# Designing an antibody Fv against the ORP9 PH domain

The target is the PH domain of human oxysterol-binding protein-related protein 9 (ORP9).

Target sequence: ASIMEGPLSKWTNVMKGWQYRWFVLDYNAGLLSYYTSKDKMMRGSRRGCVRLRGAVIGIDDEDDSTFTITVDQKTFHFQARDADEREKWIHALEETIL

Starting Fv, numbered sequentially along each chain: VH: EVQLVESGGGLVQPGKSLKLSCEASGFKFKKKEMHWVRQAPGRGLESVAYINSEGDVTKYADAVKGRFTVSRDNAKNLLFLQMNILKSEDTAMYYCARDQGDLKYWGQGTMVTVSS VL: DIQMTQSPSSLPASLGDRVTINCQASQDIYGNLNWYQQKPGKAPKLLIYYTSYLEDGVPSRFSGSGSGRDSSFTISSLESEDIGSYYCQQQYDLLVTFGPGTKLEIK

Predicted starting complex, target first:
Amino acid sequence: ASIMEGPLSKWTNVMKGWQYRWFVLDYNAGLLSYYTSKDKMMRGSRRGCVRLRGAVIGIDDEDDSTFTITVDQKTFHFQARDADEREKWIHALEETIL
Amino acid sequence: EVQLVESGGGLVQPGKSLKLSCEASGFKFKKKEMHWVRQAPGRGLESVAYINSEGDVTKYADAVKGRFTVSRDNAKNLLFLQMNILKSEDTAMYYCARDQGDLKYWGQGTMVTVSS
Amino acid sequence: DIQMTQSPSSLPASLGDRVTINCQASQDIYGNLNWYQQKPGKAPKLLIYYTSYLEDGVPSRFSGSGSGRDSSFTISSLESEDIGSYYCQQQYDLLVTFGPGTKLEIK
């Protein structure tokens, strides 16, 4: 398929912490978009996006549920529900970056 | 396997103090935010406190502000709730729970009874 | 704090019924709404996270929906094992809050 989508928790800030967002990975466009809900995605009301050209995926050996994406000197922090879900997302993101 | 085990509950008189513990295993405790949630007998769930992974950000329900203190020892995988100036309305089962954007993992709870 | 309301407070139902529980937050929580089932003497069990996603191992007869401040939880065909209390819970703030609960009983 040309896209992968689903919920992930994203770090927002120290006041709100981890918040679920609906993510859409467009393999062909190299773009990871996120929405505050799936309903917002269906209406085209995007919350933000991450351009994946030149992105670097980071993992923490001590936390098997989190990962980062660093691009243009900005780092985005994500949390999956478990290690398997993290690996699915990392695999898809790495395939897209190539 | 993720496990959370609360301890330290018991019968105490009003005005006294009690310290609860929650021992975590099966995950990187120091990387996870934690909650204390309580439930009075026959009543609903009530959030008590939040603590971030480093322990430097805490939040409390209004009913316990100034009396309860949440803390953690990441080297020992322990979460604490210091309960001071206990009142009869603090009588409840106390649970610890791990935050992941939801509360999937809970302990079994420890019962605190505040009675004269 | 974000206040949560929940209705009905008590829900007597027959096996096979479709049951719906409603939940409302005092402000928009942007889909950060979870549902829990609790059996007497047990810790709560997560059923649904992020408004509509089933936790692993939860039967497909359970579902959730909602937007903005409003959410609902549905059991498509009630089974005897579904008896218990149900809570909605917002995760938008660091300090989470729960709805007052709905006690589901067989009549």

Every structure and binding effect described here is a computer prediction, not a measurement.

## Light-chain Y50Q

With light-chain Y50Q in CDR-L2, the design is expected to be a weaker binder than the starting Fv. Neither can be placed reliably on the target, so contacts cannot explain the difference. The starting Fv remains the incumbent, the best design so far.

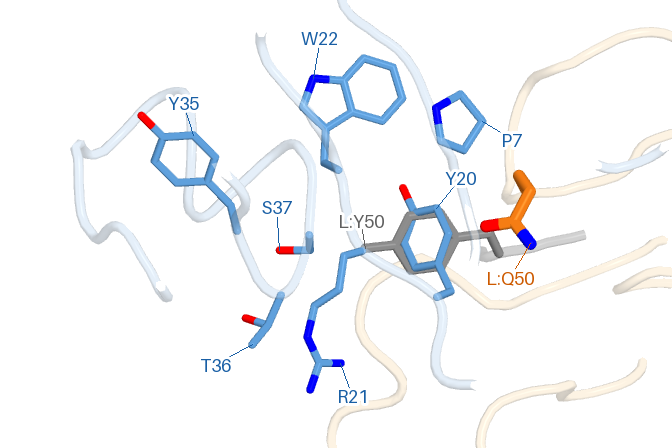
Light-chain Y50Q near target P7, Y20, R21 and W22, with the old side chain gray, the new one orange and target residues blue. Dashes in these pictures mark polar contacts in a single prediction; the description keeps to bonds found in a majority of the models.

## Heavy-chain K32R and light-chain Y30E

Pairing heavy-chain K32R in CDR-H1 with light-chain Y30E in CDR-L1 is expected to give a stronger binder. A credible binding geometry now emerges. Heavy-chain R32 forms a salt bridge with target D63 and hydrogen-bonds to target S65 and Q79, while light-chain E30 forms salt bridges with target R21 and R47 and rests against T36. Matching charges at separate patches probably helps orient the Fv, though neither replacement can be credited alone. This design becomes the incumbent.

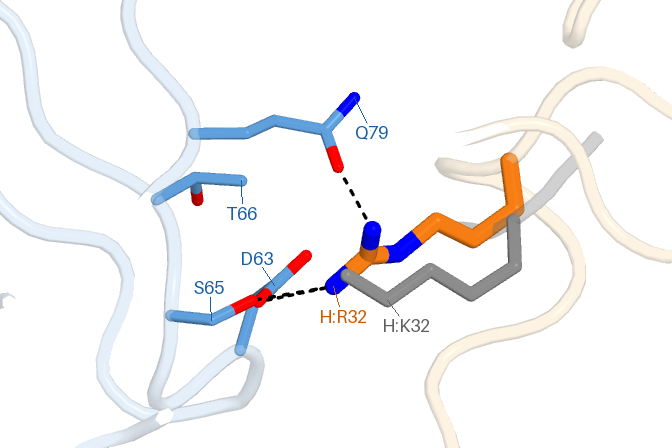
Heavy-chain K32R with target D63, S65, T66 and Q79.

## Light-chain L94F

The design carrying light-chain L94F in CDR-L3 is expected to be a much weaker binder. Leucine lies against target M15 and K16, whereas with phenylalanine the whole Fv's placement becomes uncertain. The rigid ring may be too bulky beside this target loop. Leucine stays.

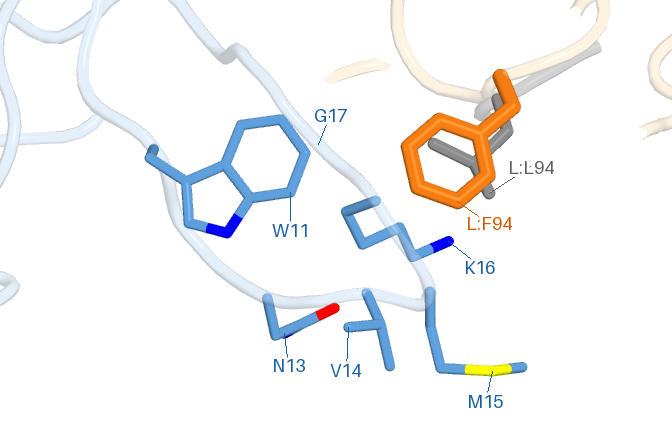
Light-chain L94F beside target V14, M15, K16 and G17.

## Heavy-chain R32Y

Heavy-chain R32Y is expected to make a weaker binder. Arginine engages target D63, S65 and Q79, but the tyrosine design has no dependable geometry to inspect. Tyrosine lacks the positive charge needed for a salt bridge, a plausible cause of the loss. The incumbent keeps arginine.

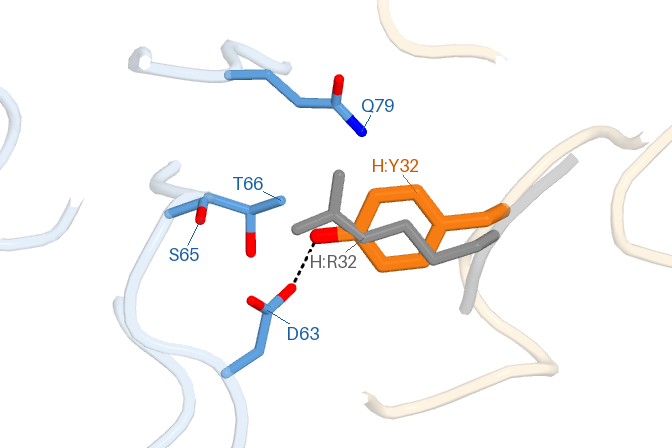
Heavy-chain R32Y with target D63, S65 and Q79.

## Light-chain Y92Q

After light-chain Y92Q in CDR-L3, the design is expected to bind about as well as the incumbent. Tyrosine's packing against target K16 and Q19 disappears, but the hydrogen bond to Q19 survives, since it comes from the binder's backbone. Elsewhere, heavy-chain D102 settles against target Y20, perhaps compensating. The replacement is not adopted.

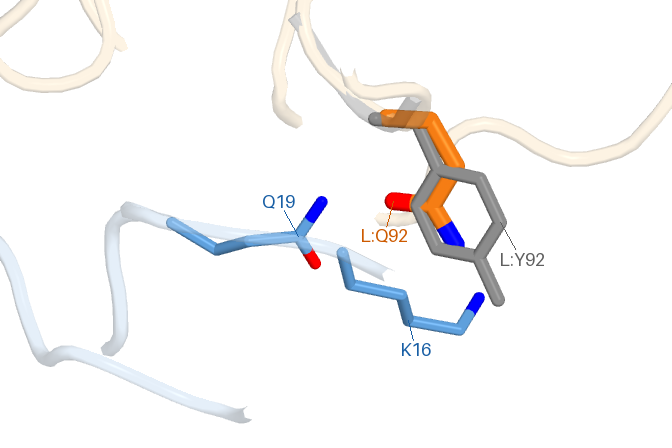
Light-chain Y92Q next to target K16 and Q19.

## Heavy-chain R32T and G101Y

A much weaker binder is expected when heavy-chain R32T is combined with G101Y in CDR-H3. In the incumbent, the arginine pairs with target D63 and the glycine only grazes target S9, W18 and Y20. The new design cannot be positioned with confidence. The lost charge, the added bulk or both could be responsible, and neither replacement is kept.

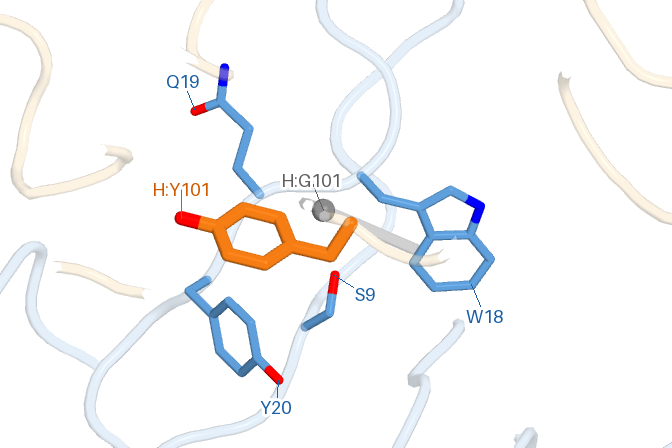
Heavy-chain G101Y among target S9, W18, Q19 and Y20.

## Light-chain Y50F

With light-chain Y50F, the Fv is expected to be a stronger binder. Tyrosine lies against target P7, Y20 and R21 and hydrogen-bonds to the backbone of W22 and T36. Phenylalanine gives up those bonds but extends its packing to target W22 and T36.

A polar group must shed water to enter an interface, and its new hydrogen bonds do not always repay that cost. A preference for a nonpolar ring would also fit the earlier glutamine result. This design is the new incumbent.

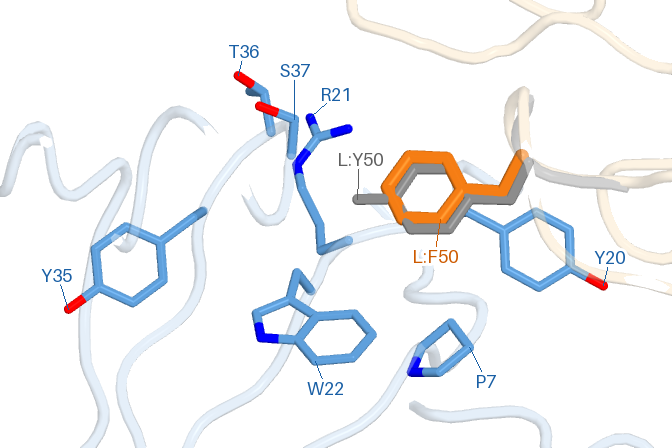
Light-chain Y50F with target P7, Y20, R21, W22 and T36.

## Light-chain Y53I

Light-chain Y53I in CDR-L2 is expected to leave binding strength essentially unchanged. Tyrosine touches target P7 and W22, while isoleucine reaches only P7, suggesting that this position's contact with W22 adds little. The incumbent stands.

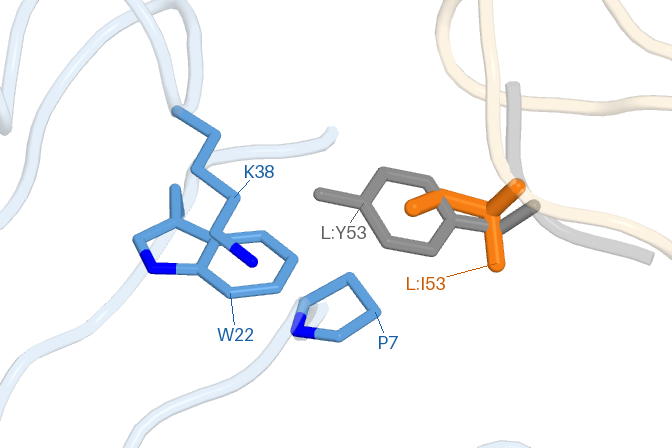
Light-chain Y53I near target P7, W22 and K38.

## Heavy-chain K104D and light-chain F50Y

Together, heavy-chain K104D in CDR-H3 and light-chain F50Y are expected to yield a weaker binder. The lysine holds a positive charge close to target R81, and aspartate removes that repulsion while making little contact itself. The restored tyrosine again trades packing for hydrogen bonds to the backbone of target W22 and T36. Heavy-chain Q100 also gains contacts with target Y20, Q79 and A80. Tyrosine has already compared poorly with phenylalanine, so it is the likelier liability. Both replacements are dropped.

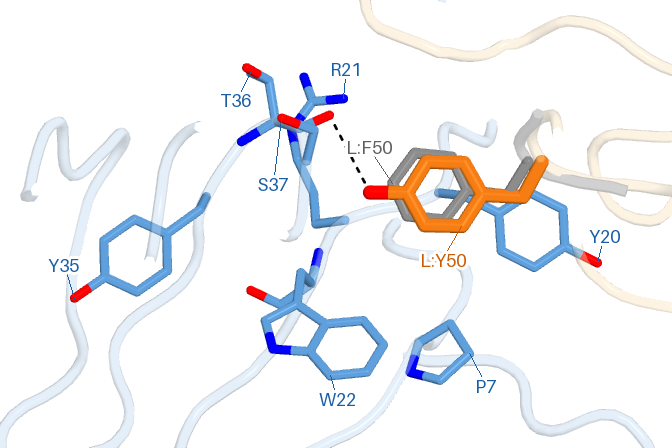
Light-chain F50Y with target P7, Y20, R21, W22 and T36.

## Heavy-chain K31R with light-chain E30Q and Y49W

This design combines heavy-chain K31R with light-chain E30Q and Y49W, and is expected to be a weaker binder. In CDR-H1, arginine preserves lysine's salt bridge to target D60 and adds packing against D63. At light-chain framework position 49, tryptophan keeps tyrosine's contacts with target Y20 and R81 and also reaches P7. Light-chain Q30, however, offers target R21 only a hydrogen bond where glutamate makes a salt bridge. That lost charge may outweigh the extra packing, but its effect is not isolated. None is retained.

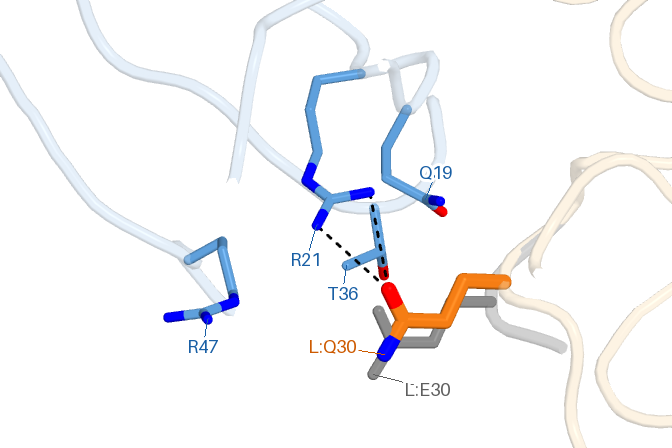
Light-chain E30Q beside target R21, T36 and R47.

## Heavy-chain G101M and K104D with light-chain Y53V

A stronger binder is expected from heavy-chain G101M and K104D together with light-chain Y53V. Where glycine hardly meets the target, methionine nestles against target P7, L8, Y20, A80 and R81, and its backbone hydrogen-bonds to Y20 and Q79. Heavy-chain D104 makes no lasting contact but removes the positive charge near target R81. Light-chain V53 keeps contact with target P7 and loses W22.

Nearby, heavy-chain K31 and Q100 gain packing, while heavy-chain R32 and D102 lose hydrogen bonds to target Q79 and Y20, respectively. Filling empty space with methionine is an attractive explanation, though this comparison cannot separate the replacements. All three enter the incumbent.

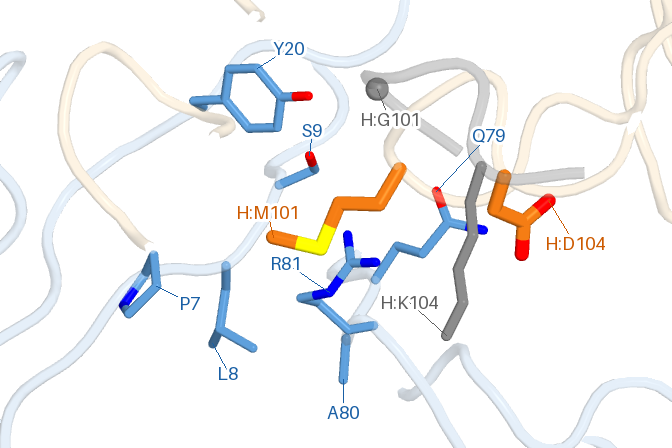
Heavy-chain G101M and K104D, with the old binder laid onto the new pose, near target L8, Y20, Q79 and R81.

## Heavy-chain D102A

The design with heavy-chain D102A in CDR-H3 is expected to be a much stronger binder. Aspartate forms a salt bridge with target R81, whereas alanine merely brushes target Y20, so the local contacts do not explain the gain. Elsewhere, heavy-chain M101 adds packing against target S9 and heavy-chain D104 against target R81, although heavy-chain R98 now brings a like charge near R81.

Possibly the aspartate is costly to bury, or its removal lets the loop seat better. A salt bridge alone does not show that a residue is helping. Alanine is carried forward.

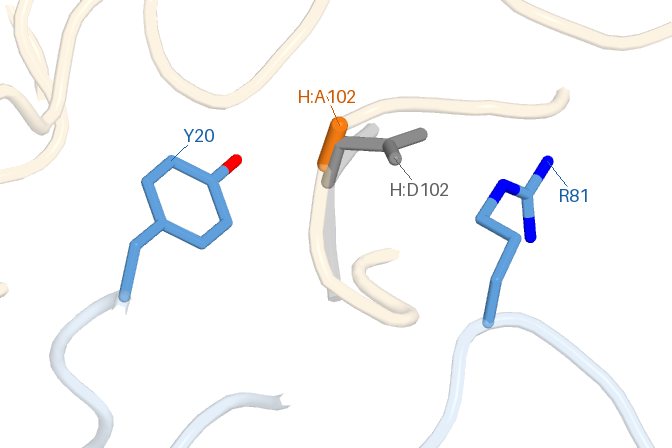
Heavy-chain D102A with target Y20 and R81.

## Heavy-chain K31R

On its own, heavy-chain K31R is expected to give a binder of similar strength. Either side chain forms a salt bridge with target D60 and lies along E62 and D63, so either positive group seems to suit this acidic loop. New contacts from heavy-chain K28 and K30 to target E62 bring no evident benefit. Lysine stays.

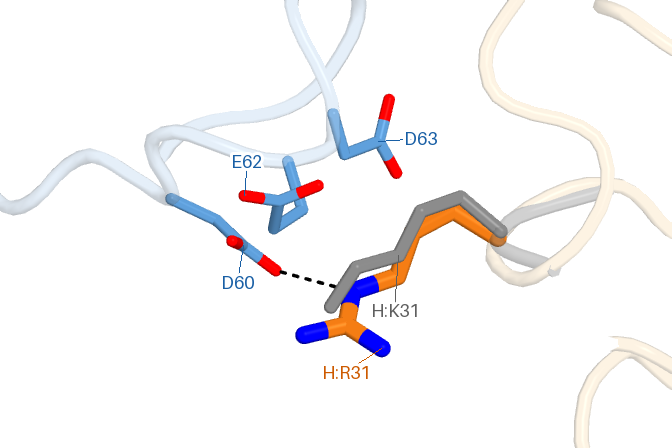
Heavy-chain K31R beside target D60, E62 and D63.

## Heavy-chain K31H and light-chain N32L

Heavy-chain K31H plus light-chain N32L in CDR-L1 is expected to produce a much weaker binder. Histidine, mostly uncharged at neutral pH, loses the salt bridge to target D60 and touches only D63. Leucine still meets target Y20 but cannot reproduce asparagine's hydrogen bonds to target Q19 and the Y20 backbone. Heavy-chain M101 also loses its contact with target S9 and its backbone bond to Q79. Both replacements remove polar pairings, so either could be at fault. The incumbent is unchanged.

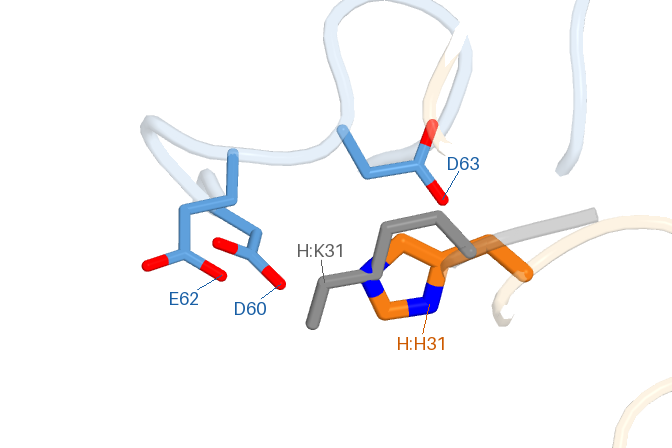
Heavy-chain K31H beside target D60, E62 and D63.

## Heavy-chain M101G

With the reversal heavy-chain M101G, the Fv is expected to be a much weaker binder. Methionine's packing against target L8, S9, Y20, Q79, A80 and R81 vanishes along with its backbone hydrogen bonds, leaving glycine in faint contact with Y20 and Q79. Heavy-chain Q100 finds new hydrogen bonds, apparently too little to compensate. This single replacement isolates methionine's importance in the incumbent, where it probably both fills space and steadies the loop. It is retained.

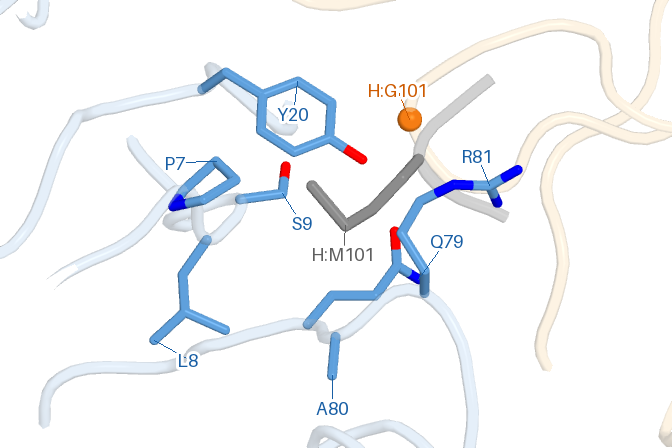
Heavy-chain M101G among target L8, S9, Y20, Q79, A80 and R81.

## Heavy-chain M101G with light-chain F50Y and T51A

Combining heavy-chain M101G with light-chain F50Y and T51A is expected to give a far weaker binder. Glycine again only skims target Y20 and Q79, and tyrosine again hydrogen-bonds to the backbone of target W22 and T36, with less packing than phenylalanine. Light-chain position 51 in CDR-L2 has no persistent target contact as either residue. The two reversals could account for the loss, leaving alanine's effect unknown. All are set aside.

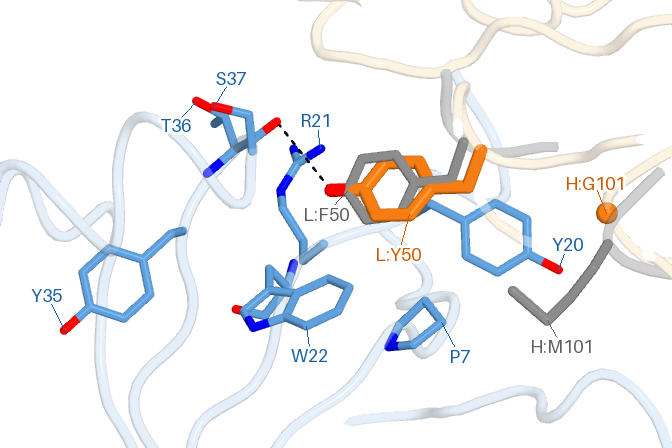
Light-chain F50Y and heavy-chain M101G with target P7, Y20, W22 and T36.

## Light-chain L94M

Light-chain L94M is expected to make neither a stronger nor a weaker binder. Leucine's packing against target M15 and K16 gives way to glancing contacts with target W11 and V14 through G17. Target K16 loses its salt bridge with light-chain D93 but gains a hydrogen bond with light-chain Y92. Flexible methionine may fit where rigid phenylalanine does not. The incumbent keeps leucine.

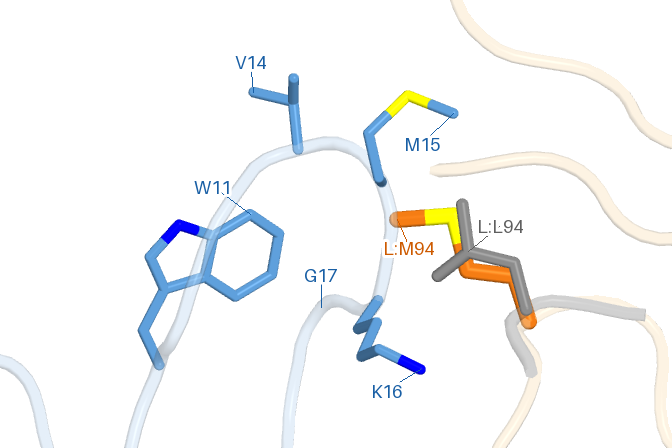
Light-chain L94M near target W11, V14, M15, K16 and G17.

## Light-chain G31P, Y49L and Y92L

The design with light-chain G31P, Y49L and Y92L is expected to be a weaker binder. In CDR-L1, proline presses against target T36 and S37, where glycine makes little contact. However, light-chain L49 loses most of tyrosine's contact with target P7, Y20 and R81, and light-chain L92 keeps only its backbone bond to target Q19. Light-chain E30 also loses its salt bridge to target R47. The missing rings or a proline-induced loop shift could be responsible, and the incumbent stands.

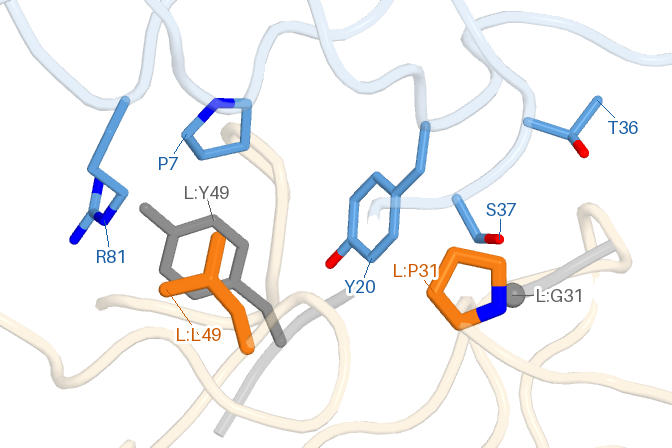
Light-chain Y49L and G31P with target P7, Y20, T36, S37 and R81.

## The resulting design

The best design carries heavy-chain K32R, G101M, D102A and K104D with light-chain Y30E, Y50F and Y53V. It is expected to be a much stronger binder than the starting Fv, and its interface is predicted with confidence.

Final sequence: VH: EVQLVESGGGLVQPGKSLKLSCEASGFKFKKREMHWVRQAPGRGLESVAYINSEGDVTKYADAVKGRFTVSRDNAKNLLFLQMNILKSEDTAMYYCARDQMALDYWGQGTMVTVSS VL: DIQMTQSPSSLPASLGDRVTINCQASQDIEGNLNWYQQKPGKAPKLLIYFTSVLEDGVPSRFSGSGSGRDSSFTISSLESEDIGSYYCQQQYDLLVTFGPGTKLEIK

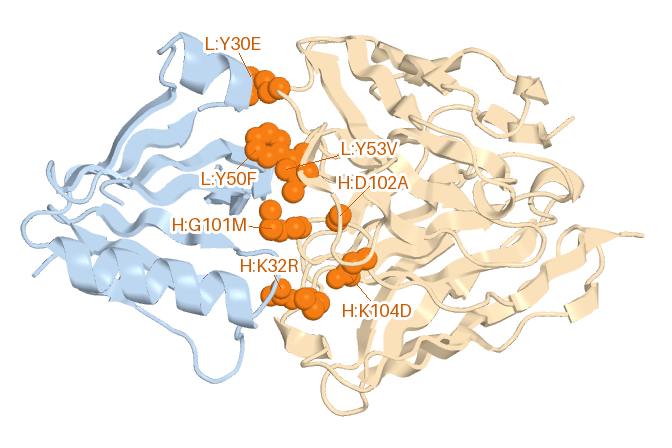
The whole final complex, with the target pale blue, the binder pale orange and side chains that differ from the start as orange spheres.

## What this target wants from a binder

The predictions favor nonpolar packing around target Y20, supplied by methionine at heavy-chain 101 and phenylalanine at light-chain 50, with small, uncharged alanine at heavy-chain 102. Single replacements support each choice. Light-chain N32 and Y49 also contact this region, though they are varied only in combinations.

Around that center, the predictions favor complementary charges: lysine or arginine at heavy-chain 31 and arginine at heavy-chain 32 for the target's acidic D60–D63 loop. Light-chain E30 and heavy-chain D104 pair with target R47 and R81, respectively, with less direct evidence of benefit. Light-chain 94 accepts leucine or methionine, while light-chain 53 and 92 can each do without an aromatic ring.

The predictions disfavor glycine at heavy-chain 101, aspartate at heavy-chain 102, tyrosine or glutamine at light-chain 50, phenylalanine at light-chain 94, and losing the positive charges that face the target's acidic loop.